The binder covers a surface of its target, a DUF2750 domain-containing protein, formed by an exposed β-strand, the nonpolar side chains around it, and nearby loops and a helix bearing charged groups.

Target sequence: MNNSRIKNIVNLSAAERYGYFIRKVSDFEEVWGLKDKEGWALMGNNEQVLFPVWSEKEFAELCKWDNYQPNSIPLDDFIEKLLPKLEKDNVMLAVFPLSKGKGIIRTVQEIIADIERECEQYE

The starting design is a 64-residue minibinder: PESKFVRKLKELAEKHPGVRVTIAPFDDDDDDDDNRLYWFKIVSDDYEEEDEFFRELVEAIRKN

Backbone model:
Amino acid sequence: MNNSRIKNIVNLSAAERYGYFIRKVSDFEEVWGLKDKEGWALMGNNEQVLFPVWSEKEFAELCKWDNYQPNSIPLDDFIEKLLPKLEKDNVMLAVFPLSKGKGIIRTVQEIIADIERECEQYE
Amino acid sequence: PESKFVRKLKELAEKHPGVRVTIAPFDDDDDDDDNRLYWFKIVSDDYEEEDEFFRELVEAIRKN
């Protein structure tokens, strides 16, 4: 499904998609990844191991592979459960990757700081 | 030739017989086959073994 909002967002630079991600996960209070029956999809190479995340189901669907499906994580569970596990395992985040690019890479602490800063802007 | 990352994943899976790994190429902008990005997944019924697998994987990447 194509619509002008989706087209506009996917045509943003990686840095612009990162800002969009932070705003939307703070607003929607959910984060999207790709999951099957057995676990979450990850990305990796000789330099890093990455957990891919998106702000909305429609964007995760653009990158899915095999039989993975978009699956949401409540923002509280993301911050309190998933991110601490990723930090312990030294896994970073790939924020809003597209079919031919890994997006902006962030540590657990960097993404927490940015989400907290965004939430403060609405006080 | 098989990338170092894929070879390391296979070696670690042999060391951890309770862990299964699925790997597929991810299309990225990097022309270096040795740094090519891959989709992958770890499946284990034992959370401790899964955690140890991840720590060993990340440590192996940092050493190389």

Every structure and change in binding described here comes from computation, not measurement. Each step makes one or more replacements in the baseline, the best binder so far.

## Step 1: F5D/D28P/D34G

Does F5D/D28P/D34G tend to improve or spoil binding?

Result: It is predicted to spoil it badly. Binder F5 lies against target G44 and N45, whereas aspartate only grazes N46. Binder position 28 has no stable contact either way, and G34 keeps the backbone hydrogen bond to target N46. Losing the ring may matter, but no replacement is tested alone.

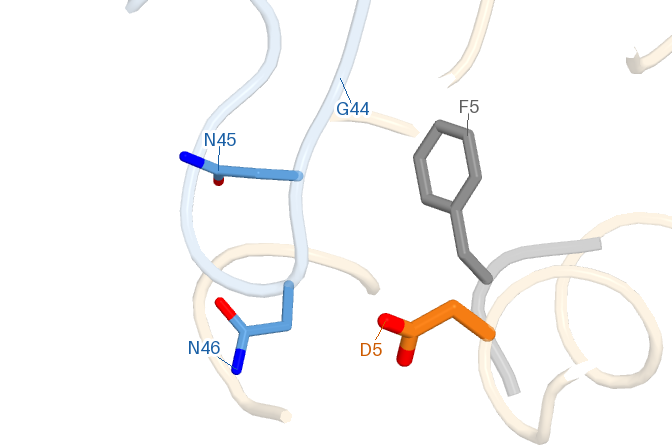
F5D beside target G44, N45 and N46, with the old side chain gray, the new one orange and target residues blue. Dashes in these pictures mark polar contacts in a single prediction; a bond that most other predictions lack is treated as absent in the text.

## Step 2: W39P

Is W39P favourable or unfavourable for binding?

Result: Unfavourable, by prediction. W39, on the binder's second strand, spans target L34, A41, M43, P52 and W65; proline reaches only W65. It probably leaves this nonpolar patch poorly covered and may also distort the strand.

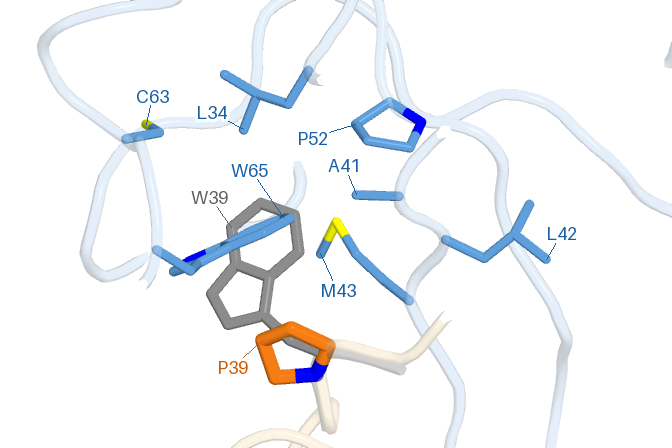
W39P among target L34, A41, M43, P52 and W65.

## Step 3: L37H

Suppose L37H is present. Is this a poorer binder?

Result: No, it is predicted to be about as good. In this binder loop, histidine gives up leucine's contact with target M43 but hydrogen-bonds to N45 and Q48. The exchange may balance out, and L37 stays.

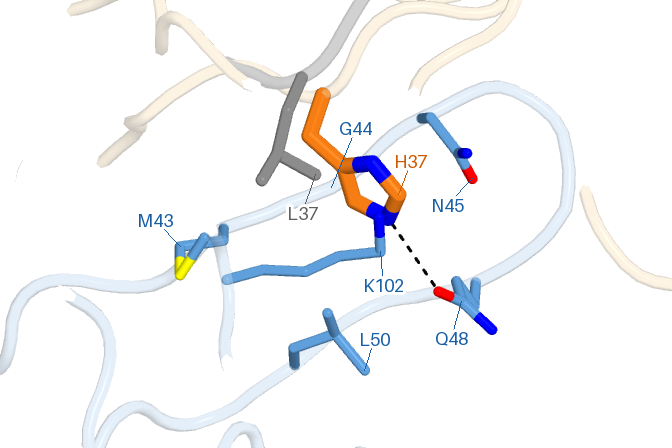
L37H near target M43, N45, Q48 and K102.

## Step 4: F5G/N35S/F40Y

Does F5G/N35S/F40Y cost any binding?

Result: Yes, predicted binding drops. Binder G5 loses the ring's packing against target G44 and N45. Binder S35 bonds to target K102 instead of N45 and E47. Binder Y40 stays paired with target L42 but loses V49. Reduced packing is a plausible cause, though the blame cannot be divided.

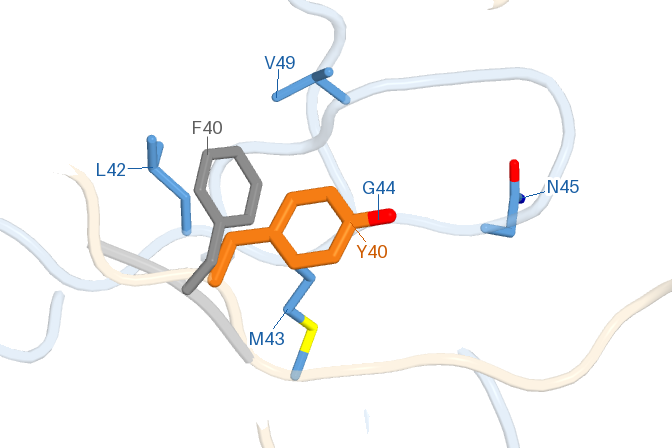
F40Y beside target L42, M43, G44 and V49.

## Step 5: F54I

Is F54I likely to improve binding or spoil it?

Result: It is predicted to improve it, and joins the baseline. On the binder's second helix, isoleucine keeps contact with target D89 but leaves L42, while binder R55 gains a salt bridge to target D89. The changed shape may let the helix settle differently.

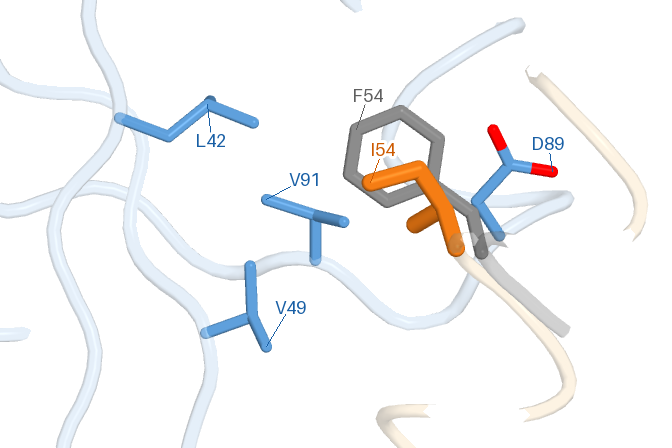
F54I with target L42, V49, D89 and V91.

## Step 6: E50K

Is E50K favourable or unfavourable?

Result: Favourable in the model, and it is carried forward. Binder E50, on the same helix, has no lasting partner; lysine hydrogen-bonds to the backbone of target E38. A positive charge plausibly suits this acidic loop better than a negative one.

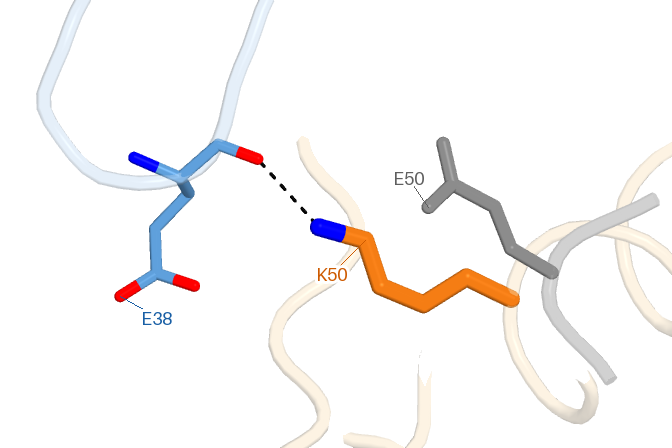
E50K beside target E38.

## Step 7: I54E/I61S/R62K

With I54E/I61S/R62K, does the binder become poorer?

Result: Yes, poorer binding is expected. Binder I54 rests against target L42 in the current baseline, and glutamate loses that contact. Binder S61 only brushes target E47 and Q48, where isoleucine packs, while binder K62 preserves the contact with target N90. The helix probably misses its nonpolar side chains, though the effects are not separated.

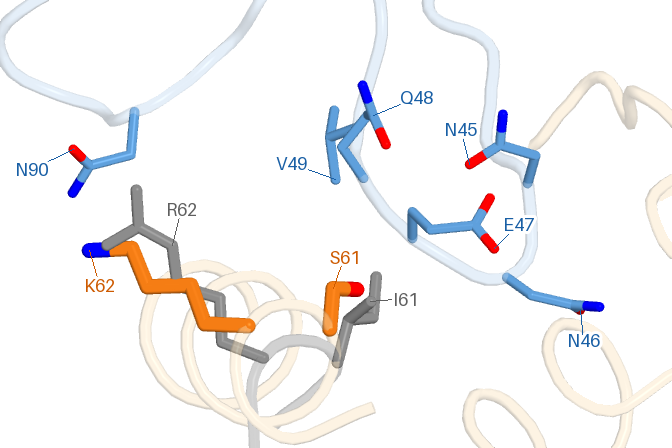
I61S/R62K near target E47, Q48 and N90.

## Step 8: K41F

Does K41F cost us anything in binding?

Result: Yes, modelled binding weakens. K41, on the binder's second strand, forms salt bridges with target D36 and D66 and a hydrogen bond with N67. Phenylalanine lies against target D36, E38, G39, W40 and Y68, but this packing apparently cannot replace charge pairing.

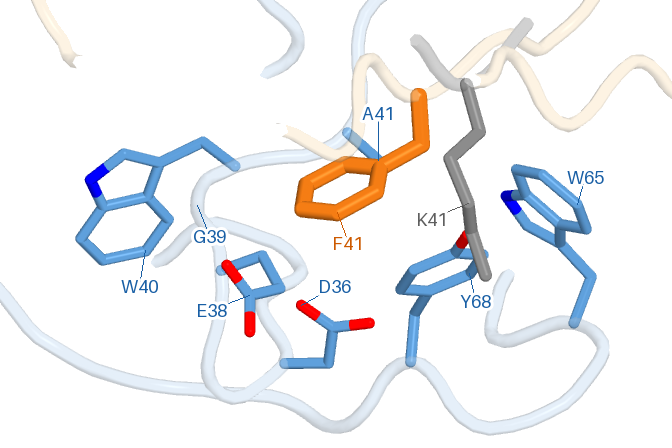
K41F among target D36, E38, G39, W40 and Y68.

## Step 9: D51E

Does D51E tend to help or harm binding?

Result: It seems to do neither in the prediction, so D51 stays. Either acid on the binder's helix forms a salt bridge with target K85, suggesting that the added length matters little.

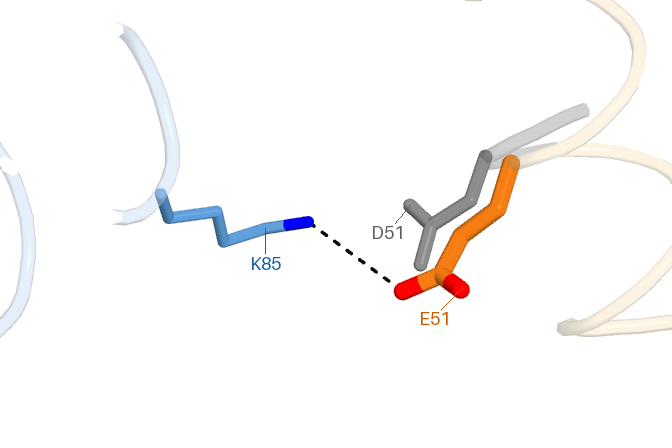
D51E beside target K85.

## Step 10: V58L

Would you call V58L favourable or unfavourable?

Result: Unfavourable for computed binding. On the binder's second helix, valine touches target V49 and N90; leucine keeps V49 and trades N90 for D89 and V91. Loop contacts shift too, but none of this clearly explains the loss.

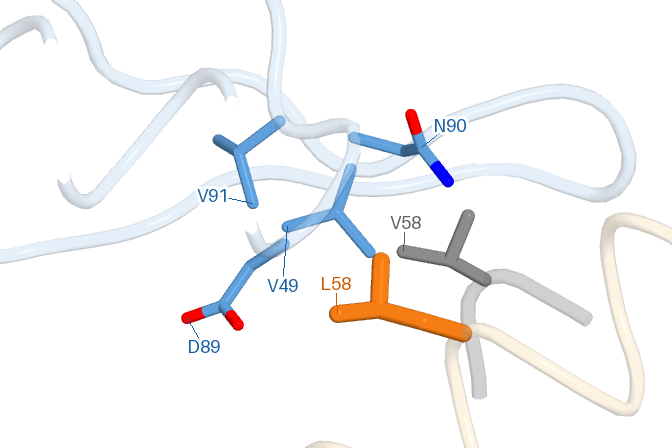
V58L with target V49, D89, N90 and V91.

## Step 11: I61N

Suppose the binder carries I61N. Does it bind less well?

Result: Yes, according to the prediction. Binder I61, late in the second helix, leans on target E47 and Q48. Asparagine touches target N46 and E47 and hydrogen-bonds to the N45 backbone. That bond may not repay the cost of taking a polar group out of water.

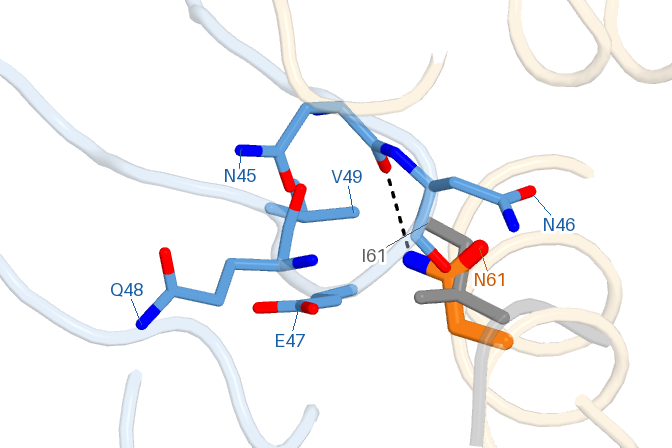
I61N near target N45, N46, E47 and Q48.

## Step 12: S3L

Is there a cost to S3L?

Result: Yes, predicted binding falls. Near the binder's N-terminus, serine and leucine both merely skim target N46, so the contacts offer no explanation.

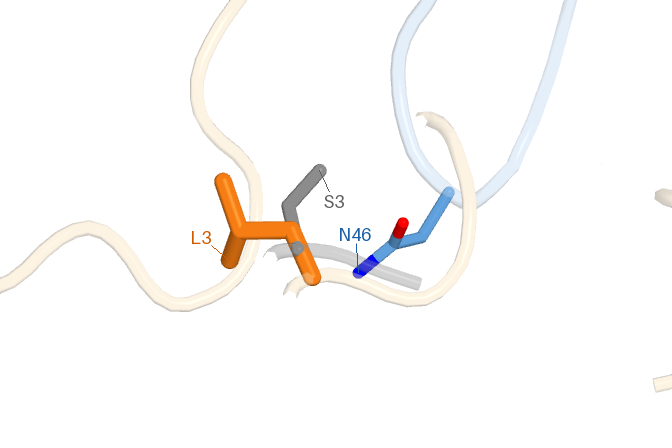
S3L beside target N46.

## Step 13: F26W/L37E/V43S

Does F26W/L37E/V43S improve or spoil binding?

Result: It is expected to spoil it. Binder W26 keeps phenylalanine's target partners, M43, C63, P97, L98 and S99, and binder S43 still meets target E38. Binder E37 trades target G44 for K102 while staying against M43. A charge beside methionine may be costly, but that replacement is not isolated.

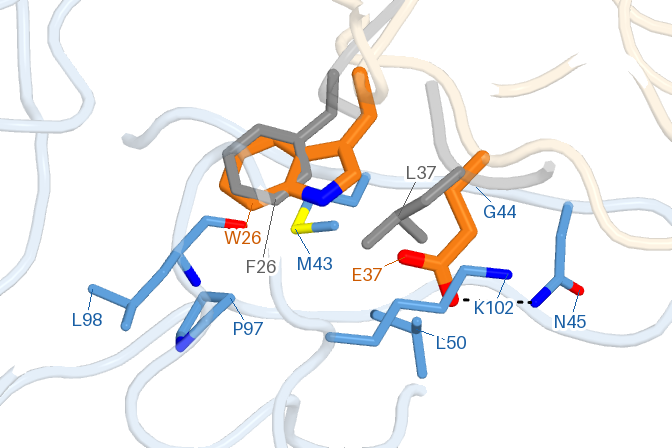
F26W/L37E near target M43, G44, P97, L98 and K102.

## Step 14: N35K/K41F/I42N

Is N35K/K41F/I42N favourable or unfavourable for binding?

Result: Strongly unfavourable, as modelled. Binder F41 again forfeits the salt bridges, now touching only target Y68. Binder K35 moves from target K102 to N45 and E47, and binder N42 loses a marginal contact with target E38. K41F alone does less harm, so the other replacements probably add to the damage.

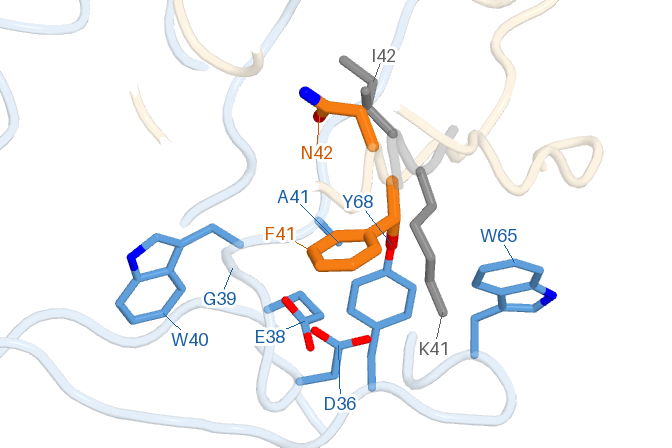
K41F/I42N with target D36, E38, W65 and Y68.

## Step 15: Y38I

Would Y38I make this a poorer binder?

Result: No, predicted binding is about the same, and Y38 stays. Either binder residue pairs with target G44 through a backbone hydrogen bond, which likely explains why the side chain can change.

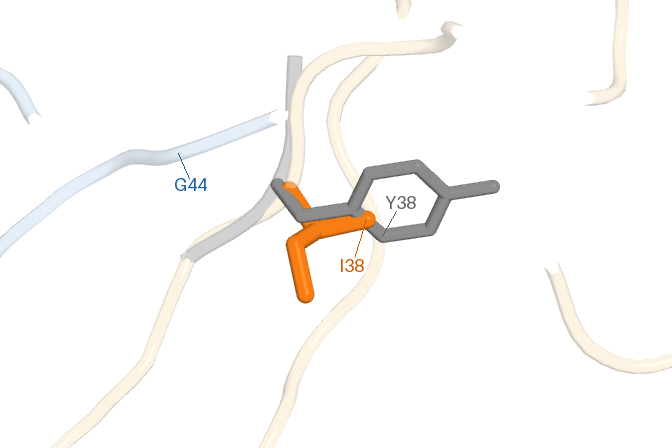
Y38I beside target G44.

## Step 16: R62H

Does R62H cost anything?

Result: No cost; computed binding holds, and the baseline is unchanged. Near the binder's C-terminus, arginine's contact with target N90 gives way to a hydrogen bond from histidine to the target E47 backbone, apparently an even trade.

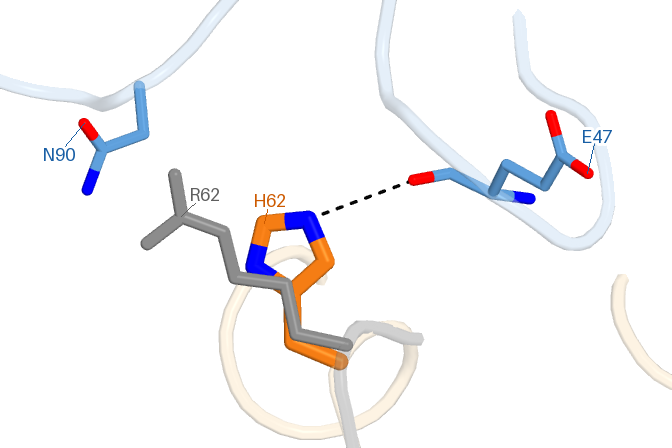
R62H with target E47 and N90.

## Step 17: F53M/I54Y/V58L

Does F53M/I54Y/V58L tend to improve or spoil binding?

Result: It is predicted to improve it, and all three are kept. Binder position 53 has no steady partner on the target before or after. Binder Y54 meets target L42 as isoleucine does, and binder L58 keeps target V49 while exchanging N90 for D89. Since V58L alone is unfavourable, the gain seems to need one or both companions, perhaps through repacking of the helix.

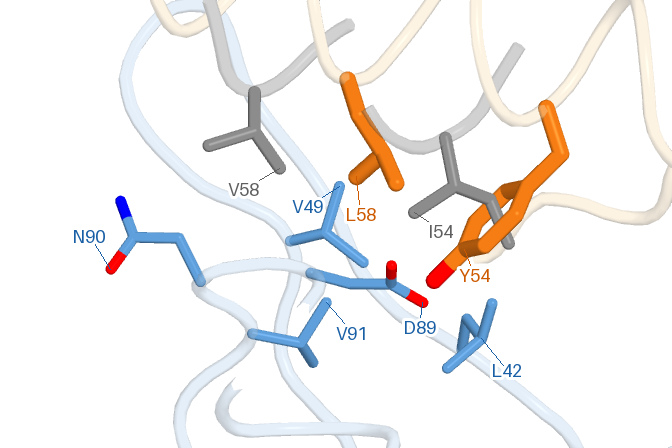
I54Y/V58L with target L42, V49, D89, N90 and V91.

## The resulting design

The best design carries E50K/F53M/F54Y/V58L, with Y54 superseding I54, and is predicted to bind far better than the start.

Final sequence: PESKFVRKLKELAEKHPGVRVTIAPFDDDDDDDDNRLYWFKIVSDDYEEKDEMYRELLEAIRKN

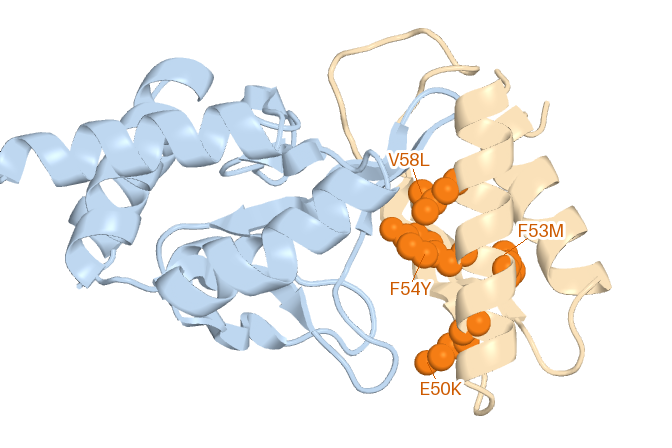
The final complex, with the target pale blue, the binder pale orange and the side chains of E50K/F53M/F54Y/V58L as orange spheres.

## What this target wants

The predictions favour a binder strand whose positions 38 and 40 pair, backbone to backbone, with target G44 and L42. Position 38 accepts tyrosine or isoleucine. Large nonpolar groups surround this pairing: binder W39 covers target A41, M43, P52 and W65, binder F40 reaches target V49, and binder F5 lies over target G44 and N45.

Facing the target's acidic D36, E38 and D66, the models prefer lysine at binder positions 41 and 50. Along the second helix they favour nonpolar or aromatic side chains at 54, 58 and 61, best judged in combination, since L58 is part of a gain only alongside M53 and Y54.

The predictions argue against proline at binder position 39, phenylalanine at 41, asparagine at 61 and, for no evident reason, leucine at 3. Removing the ring at 5 or placing glutamate at 37 or 54 also looks risky, though that evidence comes only from combined replacements.